A methionine sits at the end of a short helical stretch in our target, a TIGR02391 family protein from Thermoanaerobacterium, offering a flexible, oily side chain to anything that approaches. Let's look at a series of variants of an 86-residue minibinder directed at the surface around it.

Here is the target: MKDGLYDMAVKIGKYFVKNRMTNVLDTVINFCESAKEVSNHEKEAKMKFFNMLYLANKNPFMLAGGNSYKIAFKKFVEGYLSIVFRFKNAECHNREFASLTPDEMLYVLGLANRYIKCNLT

And here is the starting binder: MTEEERKVVEKIIFFLDKHAPPALKDFLGEKAKELAEAAEAVDGDKVMEIGEIMAKRMAEHKGPSLILVRFLLIVYELENLVKENN

The predicted pose of the binder on its target:
């Protein structure tokens, strides 16, 4: 277990708790898993994952959940991950997160998801 | 349309054939035709607009799903090719 990944998961978890955000990480995790499924290598998977985040954020009626879920998704995607459109693709400008492999992203997001559940009950 | 664009239109048609609700087959068929026409007219904004209309109609019928986000990813591919190859 890399200490940097655990620390990043805690940072994400604290971001949700501090901002009283609805937990949208199941959706984010599902997007990353789906991007891996339809991709042949890590670079392609990451590109598709970021594009899925951007497209869902642009089209929030496609997200399950109420208004607070959509607001939280937007805050995480635009605020924490800093997903922006550049040229042909969405990019993640949170450099620490963007440097991860898809498997590391899933690990970090999974731990963050558990952190939130433990701290919001 | 370029050969690359045609292949992506074929991906869209294959996706709809596999996943589209039967009740929407006629509507989505007409929209897929309009989408190909927009690509032929080199109108990438229209390509994305039509794709979003299709996704919204499917979401209204069956509810939101990951499949619809994947659909829009394919439409986004076509939009990019159209804008790149103008």

Every structure and every change in binding you'll hear about was computed, and none was measured. That methionine is the target's M62, and with F31, M52 and L55 it formed a hydrophobic patch under the binder's helix 4. Binder helix 3 lay alongside, against the target's K58, N59 and F61. Mutations were always in the binder, and each round was compared with the template, meaning the best design up to that point.

## Round 1: R70Y

R70Y weakened predicted binding to the target. The arginine, on helix 4, had made a hydrogen bond to the target's S34 and a salt bridge with its E37. The variant could not be placed reliably, but tyrosine has no positive charge to offer a glutamate, which may explain the loss.

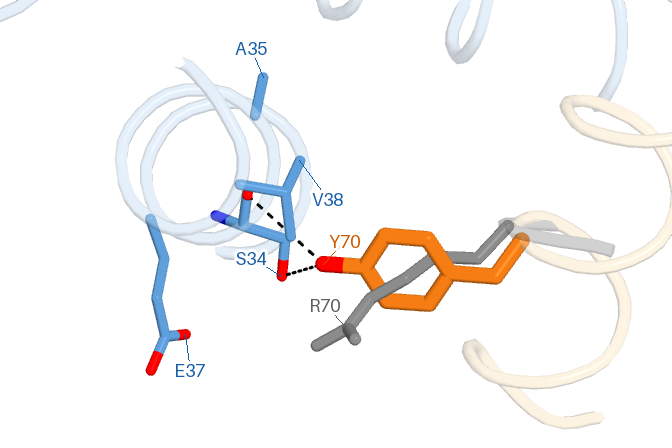
R70Y beside target S34 and E37, with the old side chain in gray, the new one in orange and target residues in blue. Only one of the repeated predictions is pictured each time, with dashes for its possible hydrogen bonds; some don't hold up in repeat predictions, and the text doesn't count them.

## Round 2: L72K

L72K, placed in the template, seemed highly unfavorable to modelled binding. This helix 4 leucine had rested against the target's M62. No clear pose emerged for lysine, so we can only infer that a charge was costly beside that nonpolar side chain.

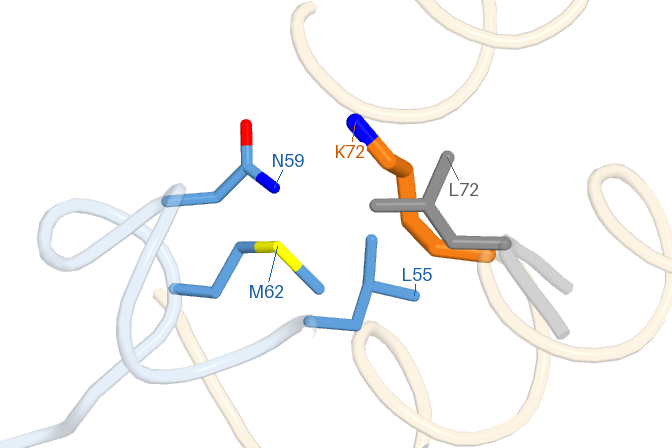
L72K with target L55, N59 and M62.

## Round 3: L73Y

Predicted binding strength for the L73Y variant was lower than for the template. In the middle of helix 4, L73 had nestled among the target's N51, M52 and L55. Tyrosine's placement was uncertain, and its rigid ring and hydroxyl may have been a poor match for that space.

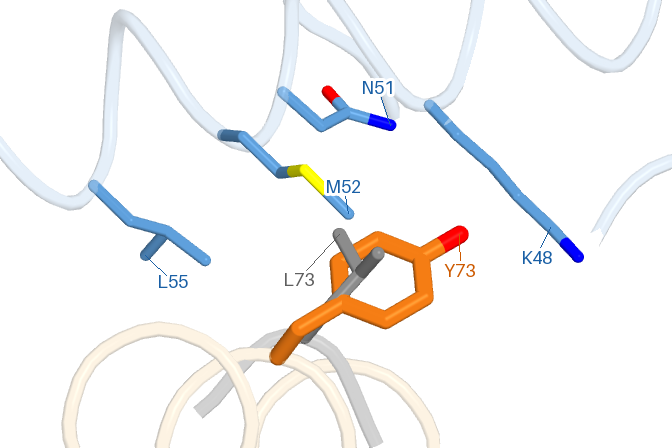
L73Y among target K48, N51, M52 and L55.

## Round 4: K56L/P64I

The K56L/P64I variant was predicted to bind worse. K56 on helix 3 had leaned on the target's F61, while the loop residue P64 had met its M62, L63 and A64. Replacing proline could loosen the turn into helix 4, but with paired mutations and no dependable structure, we cannot blame either alone.

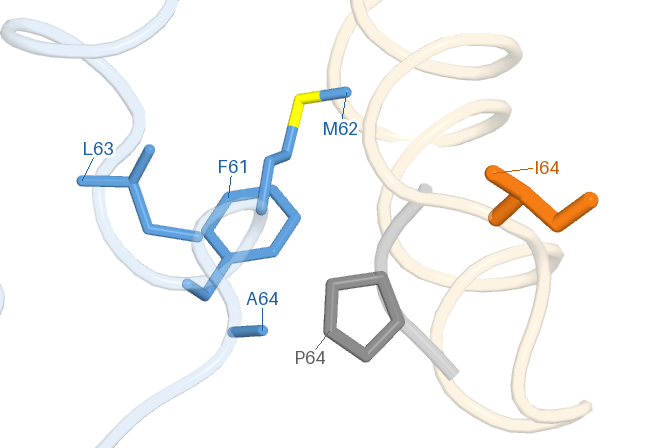
P64I, with the variant laid onto the template's pose, near target F61, M62, L63 and A64.

## Round 5: L73D

L73D sharply weakened predicted binding. Where leucine had covered the target's N51, M52 and L55, aspartate found no settled position. It is short and strongly prefers water, so it presumably could not replace that nonpolar contact.

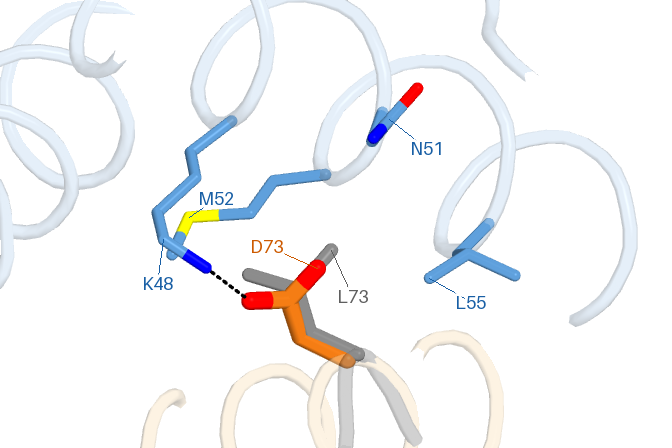
L73D facing target N51, M52 and L55.

## Round 6: L66Q

In the template, L66Q seemed inconsequential for computed binding. Near the start of helix 4, leucine had lain against the target's F31 and S34, which glutamine only grazed. The binder's P64 also left the target's M62, L63 and A64, while binder S65 gained a hydrogen bond to the M62 backbone. Those changes may have cancelled out, and the mutation was not kept.

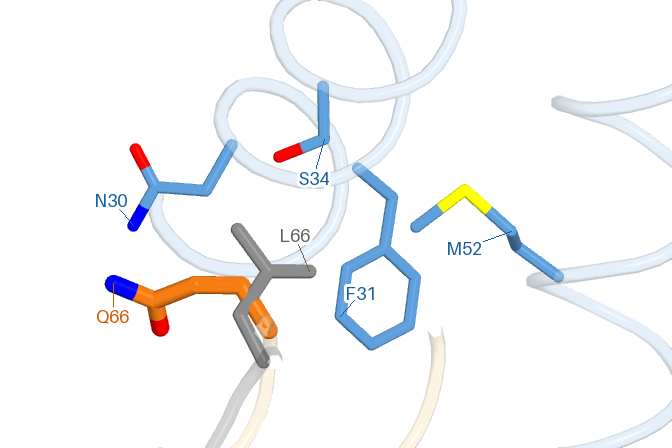
L66Q near target F31 and S34.

## Round 7: E52N

Expected binding strength for the E52N variant fell below the template's. On helix 3, E52 had formed a salt bridge with the target's K58 and had both touched and hydrogen-bonded to its N59. The new geometry was unresolved, but a shorter, neutral asparagine would give up the charge pairing and some reach.

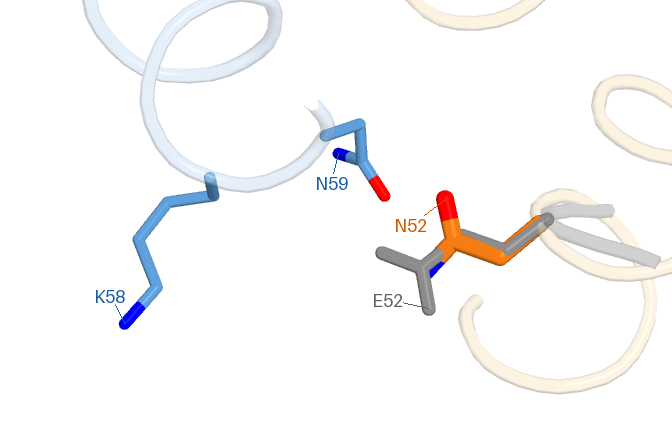
E52N opposite target K58 and N59.

## Round 8: M48W/L73S

The M48W/L73S variant bound far worse, according to the prediction. M48 on helix 3 had only brushed the target's L55 and K58, whereas L73 had sat firmly against its N51, M52 and L55. Neither replacement could be located with confidence. A small, polar serine is a plausible culprit, although the bulky tryptophan may have contributed.

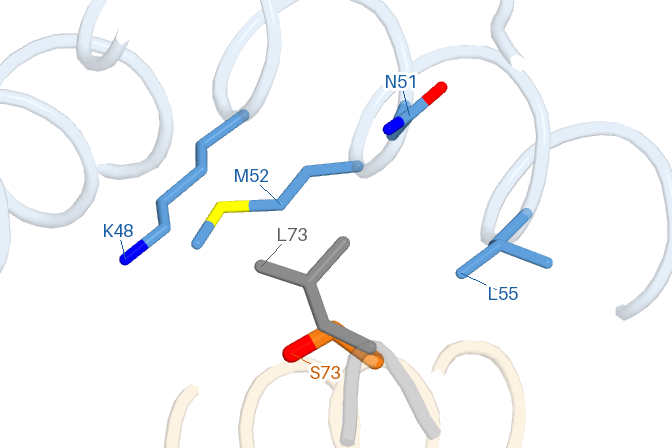
L73S with target N51, M52 and L55.

## Round 9: L66F

L66F weakened modelled binding. Phenylalanine kept the leucine's contact with the target's F31 but lost that with S34. The binder's P64 again came away, and its S65 bonded to the backbone of target M62 and A64. Glutamine had been tolerated with a similar rearrangement, so perhaps the ring fitted less well, though the contacts don't settle it.

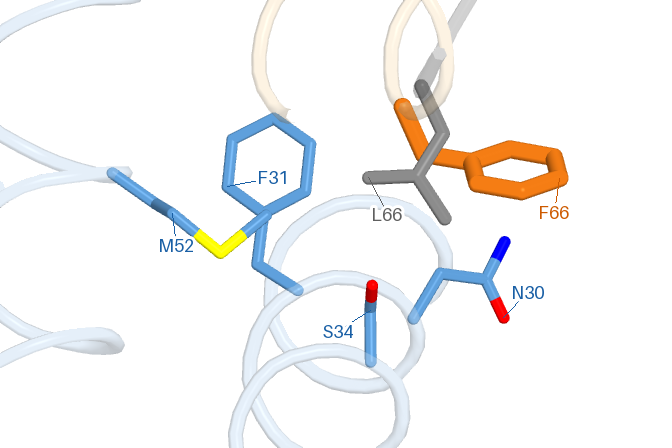
L66F beside target F31 and S34.

## Round 10: L73E

Placed in the template, L73E appeared unfavorable to predicted binding. No trustworthy pose showed what became of the leucine's contacts with target N51, M52 and L55. Glutamate reaches farther than aspartate, but it would still bring a polar tip to a largely oily surface.

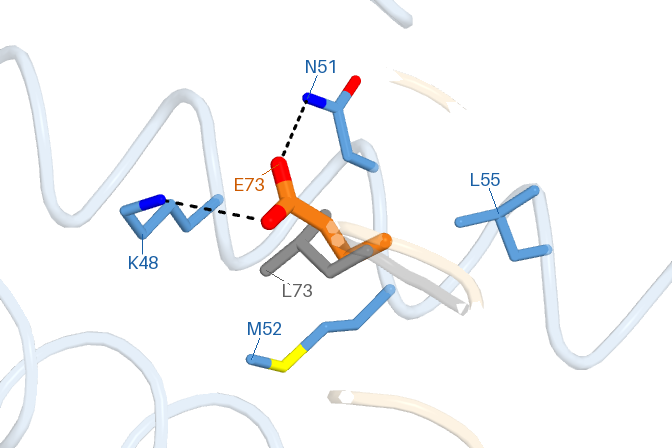
L73E among target K48, N51, M52 and L55.

## Round 11: N80F

Computed binding strength for the N80F variant was about level with the template's. Late in helix 4, asparagine had touched the target's K88 and hydrogen-bonded to its backbone, and phenylalanine kept only the touch. Binder L73, Y76 and E84 also lost close contact with target N51, L55 and K88, respectively. The contacts don't explain why this cost so little, and N80 stayed.

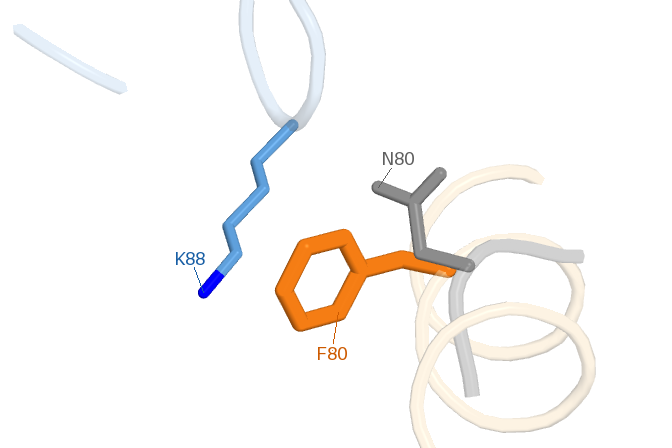
N80F next to target K88.

## Round 12: L66G/L73A

The L66G/L73A variant was expected to bind much worse. Between them, these leucines had covered the target's F31, S34, N51, M52 and L55. The model gave no firm arrangement, but both mutations strip away hydrophobic surface, and glycine can also destabilize a helix. Their shares of the loss cannot be separated.

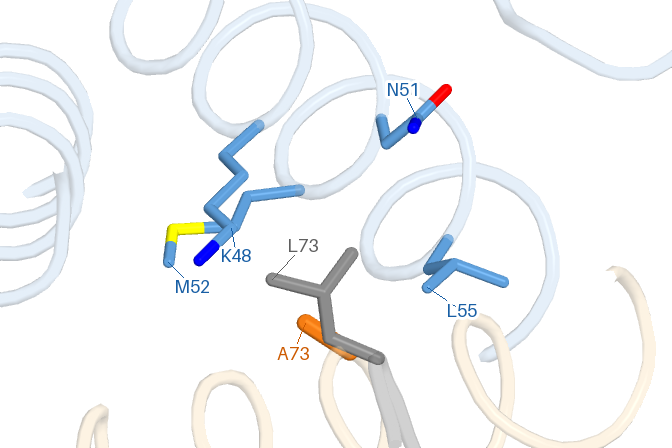
L73A facing target N51, M52 and L55.

## Round 13: M48Y/L73W

M48Y/L73W greatly weakened computed binding. Aromatic rings replaced a methionine at the fringe of the target's L55 and K58 and the leucine seated against its N51, M52 and L55. Their positions remained uncertain. Crowding at 73 would agree with the earlier tyrosine result, although position 48 changed too.

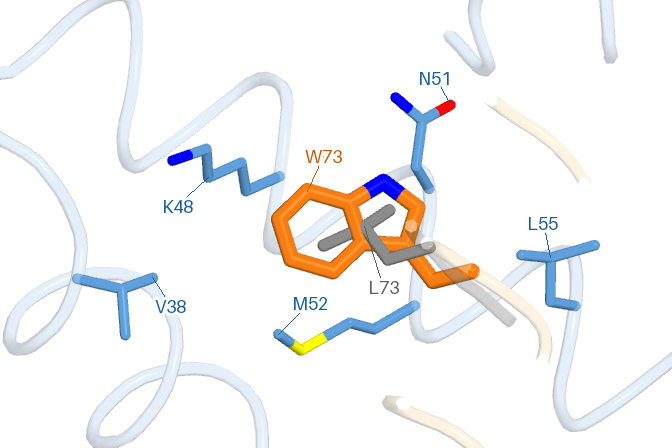
L73W with target V38, K48, N51, M52 and L55.

## Round 14: L73Q

L73Q, introduced into the template, seemed very unfavorable to predicted binding. Glutamine had no convincing placement at the leucine's seat on target N51, M52 and L55. Notice that it is neutral, so charge alone cannot explain this position. The likelier requirement was leucine's combination of shape and hydrophobicity.

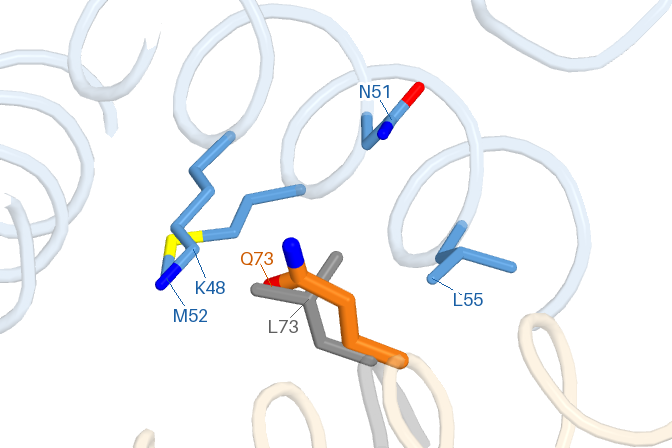
L73Q near target N51, M52 and L55.

## Round 15: S65T

Predicted binding strength for the S65T variant was far higher than for the template. At the head of helix 4, serine had hardly reached the target's M62. Threonine lay against target F31, M62 and L63 and hydrogen-bonded to the backbone of M62 and A64, while the binder's P64 lost its contacts along that stretch.

Why might one methyl group matter so much? Serine had made similar bonds in the position 66 variants without a net gain, so the advantage probably came from combining the hydroxyl with added nonpolar contact. This variant became the template.

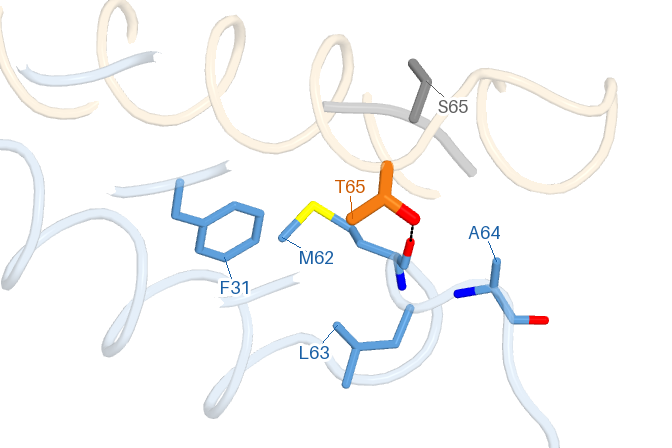
S65T with target F31, M62, L63 and A64.

## Round 16: F14A/Y76L

The F14A/Y76L variant was predicted to bind better than the new template. Position 14, on helix 1, had no lasting contact with the target before or after. On helix 4, L76 kept the tyrosine's contacts with target N51 and F85 but gave up its hydrogen bonds to the backbone of K88 and N89. Meanwhile, binder L72 gained contact with target L55. The smaller leucine may have let the helix settle more snugly, but neither mutation was tested alone. Both were carried forward.

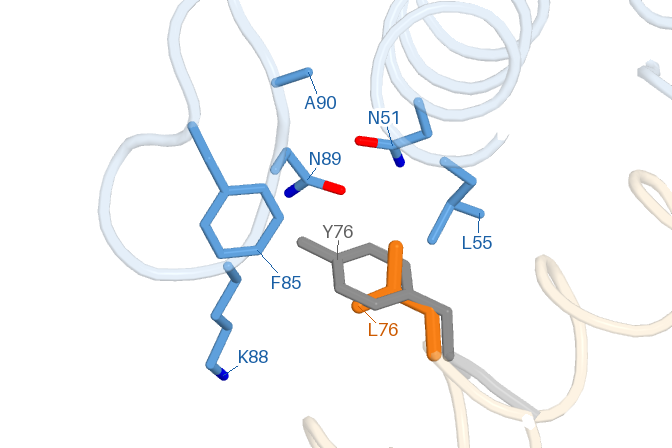
Y76L among target N51, L55, F85, K88 and N89.

## Round 17: V69I

V69I left predicted binding essentially unchanged. On helix 4, isoleucine retained the valine's contacts with target F31, M52 and M62 and also reached L55 and A56. However, binder L72 lost its hold on target L55 and M62. One side chain apparently gained at its neighbor's expense, and the template kept valine.

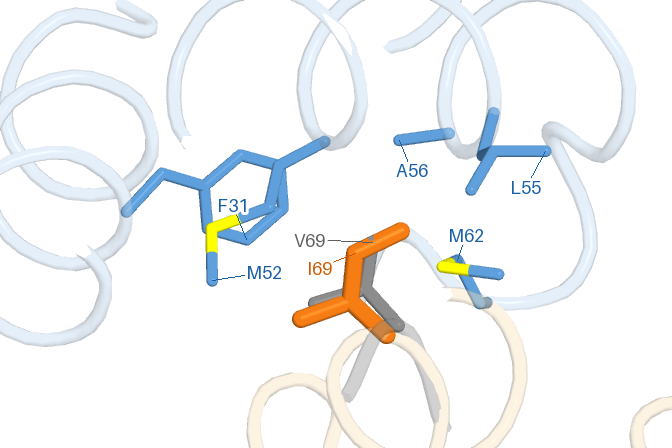
V69I with target F31, M52, L55, A56 and M62.

## Round 18: T65K/L76M

T65K/L76M, placed in the template, seemed strongly unfavorable to modelled binding. Lysine touched the target's M62 and L63 but lacked threonine's contact with F31 and its hydrogen bond to the M62 backbone. Methionine at 76 stayed on target N51 and exchanged F85 for Y54 and L55. Losing threonine is the natural suspect, given round 15, but methionine may share the blame. Neither was kept.

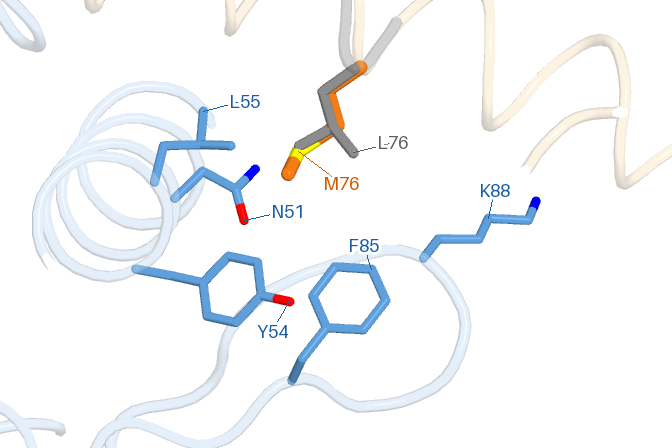
L76M near target N51, Y54, L55 and F85.

## The resulting design

The best design overall was F14A/S65T/Y76L, with a confidently modelled interface and far better predicted binding than the start.

Here is its sequence: MTEEERKVVEKIIAFLDKHAPPALKDFLGEKAKELAEAAEAVDGDKVMEIGEIMAKRMAEHKGPTLILVRFLLIVLELENLVKENN

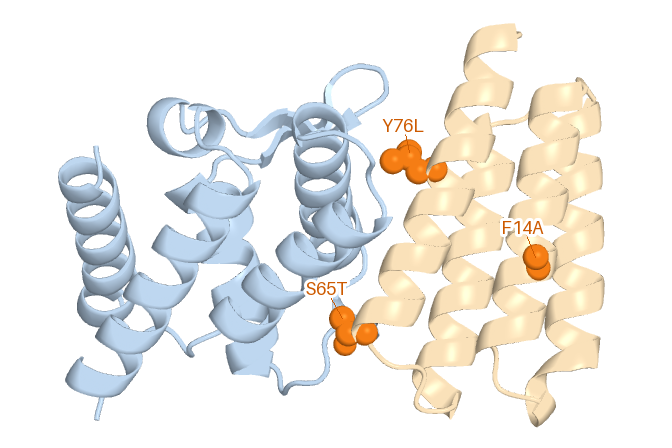
The whole final complex, with the target in pale blue, the binder in pale orange and the F14A/S65T/Y76L side chains as orange spheres.

So what does this target want from a binder? The predictions favored a helix 4 face of medium-sized aliphatic side chains, with L66, V69, L72 and L73 covering the target's F31, M52, L55 and M62. They strongly favored threonine at 65, where it could touch target F31 while bonding to the M62 backbone. Leucine at 76, against target N51 and F85, was favored in company with F14A.

Around that core, the predictions favored glutamate at binder position 52 for the target's K58 and N59, and arginine over tyrosine at 70, although R70 was not among the final contacts. Binder A55, K56 and A59 met target F61, while binder N80 and E84 held target K88. There was some latitude, with glutamine tolerated at 66, isoleucine at 69 and phenylalanine at 80. What the predictions advised against was a ring at 66, a lysine at 72 and, most consistently, trading the leucine at 73 for anything polar, charged or aromatic.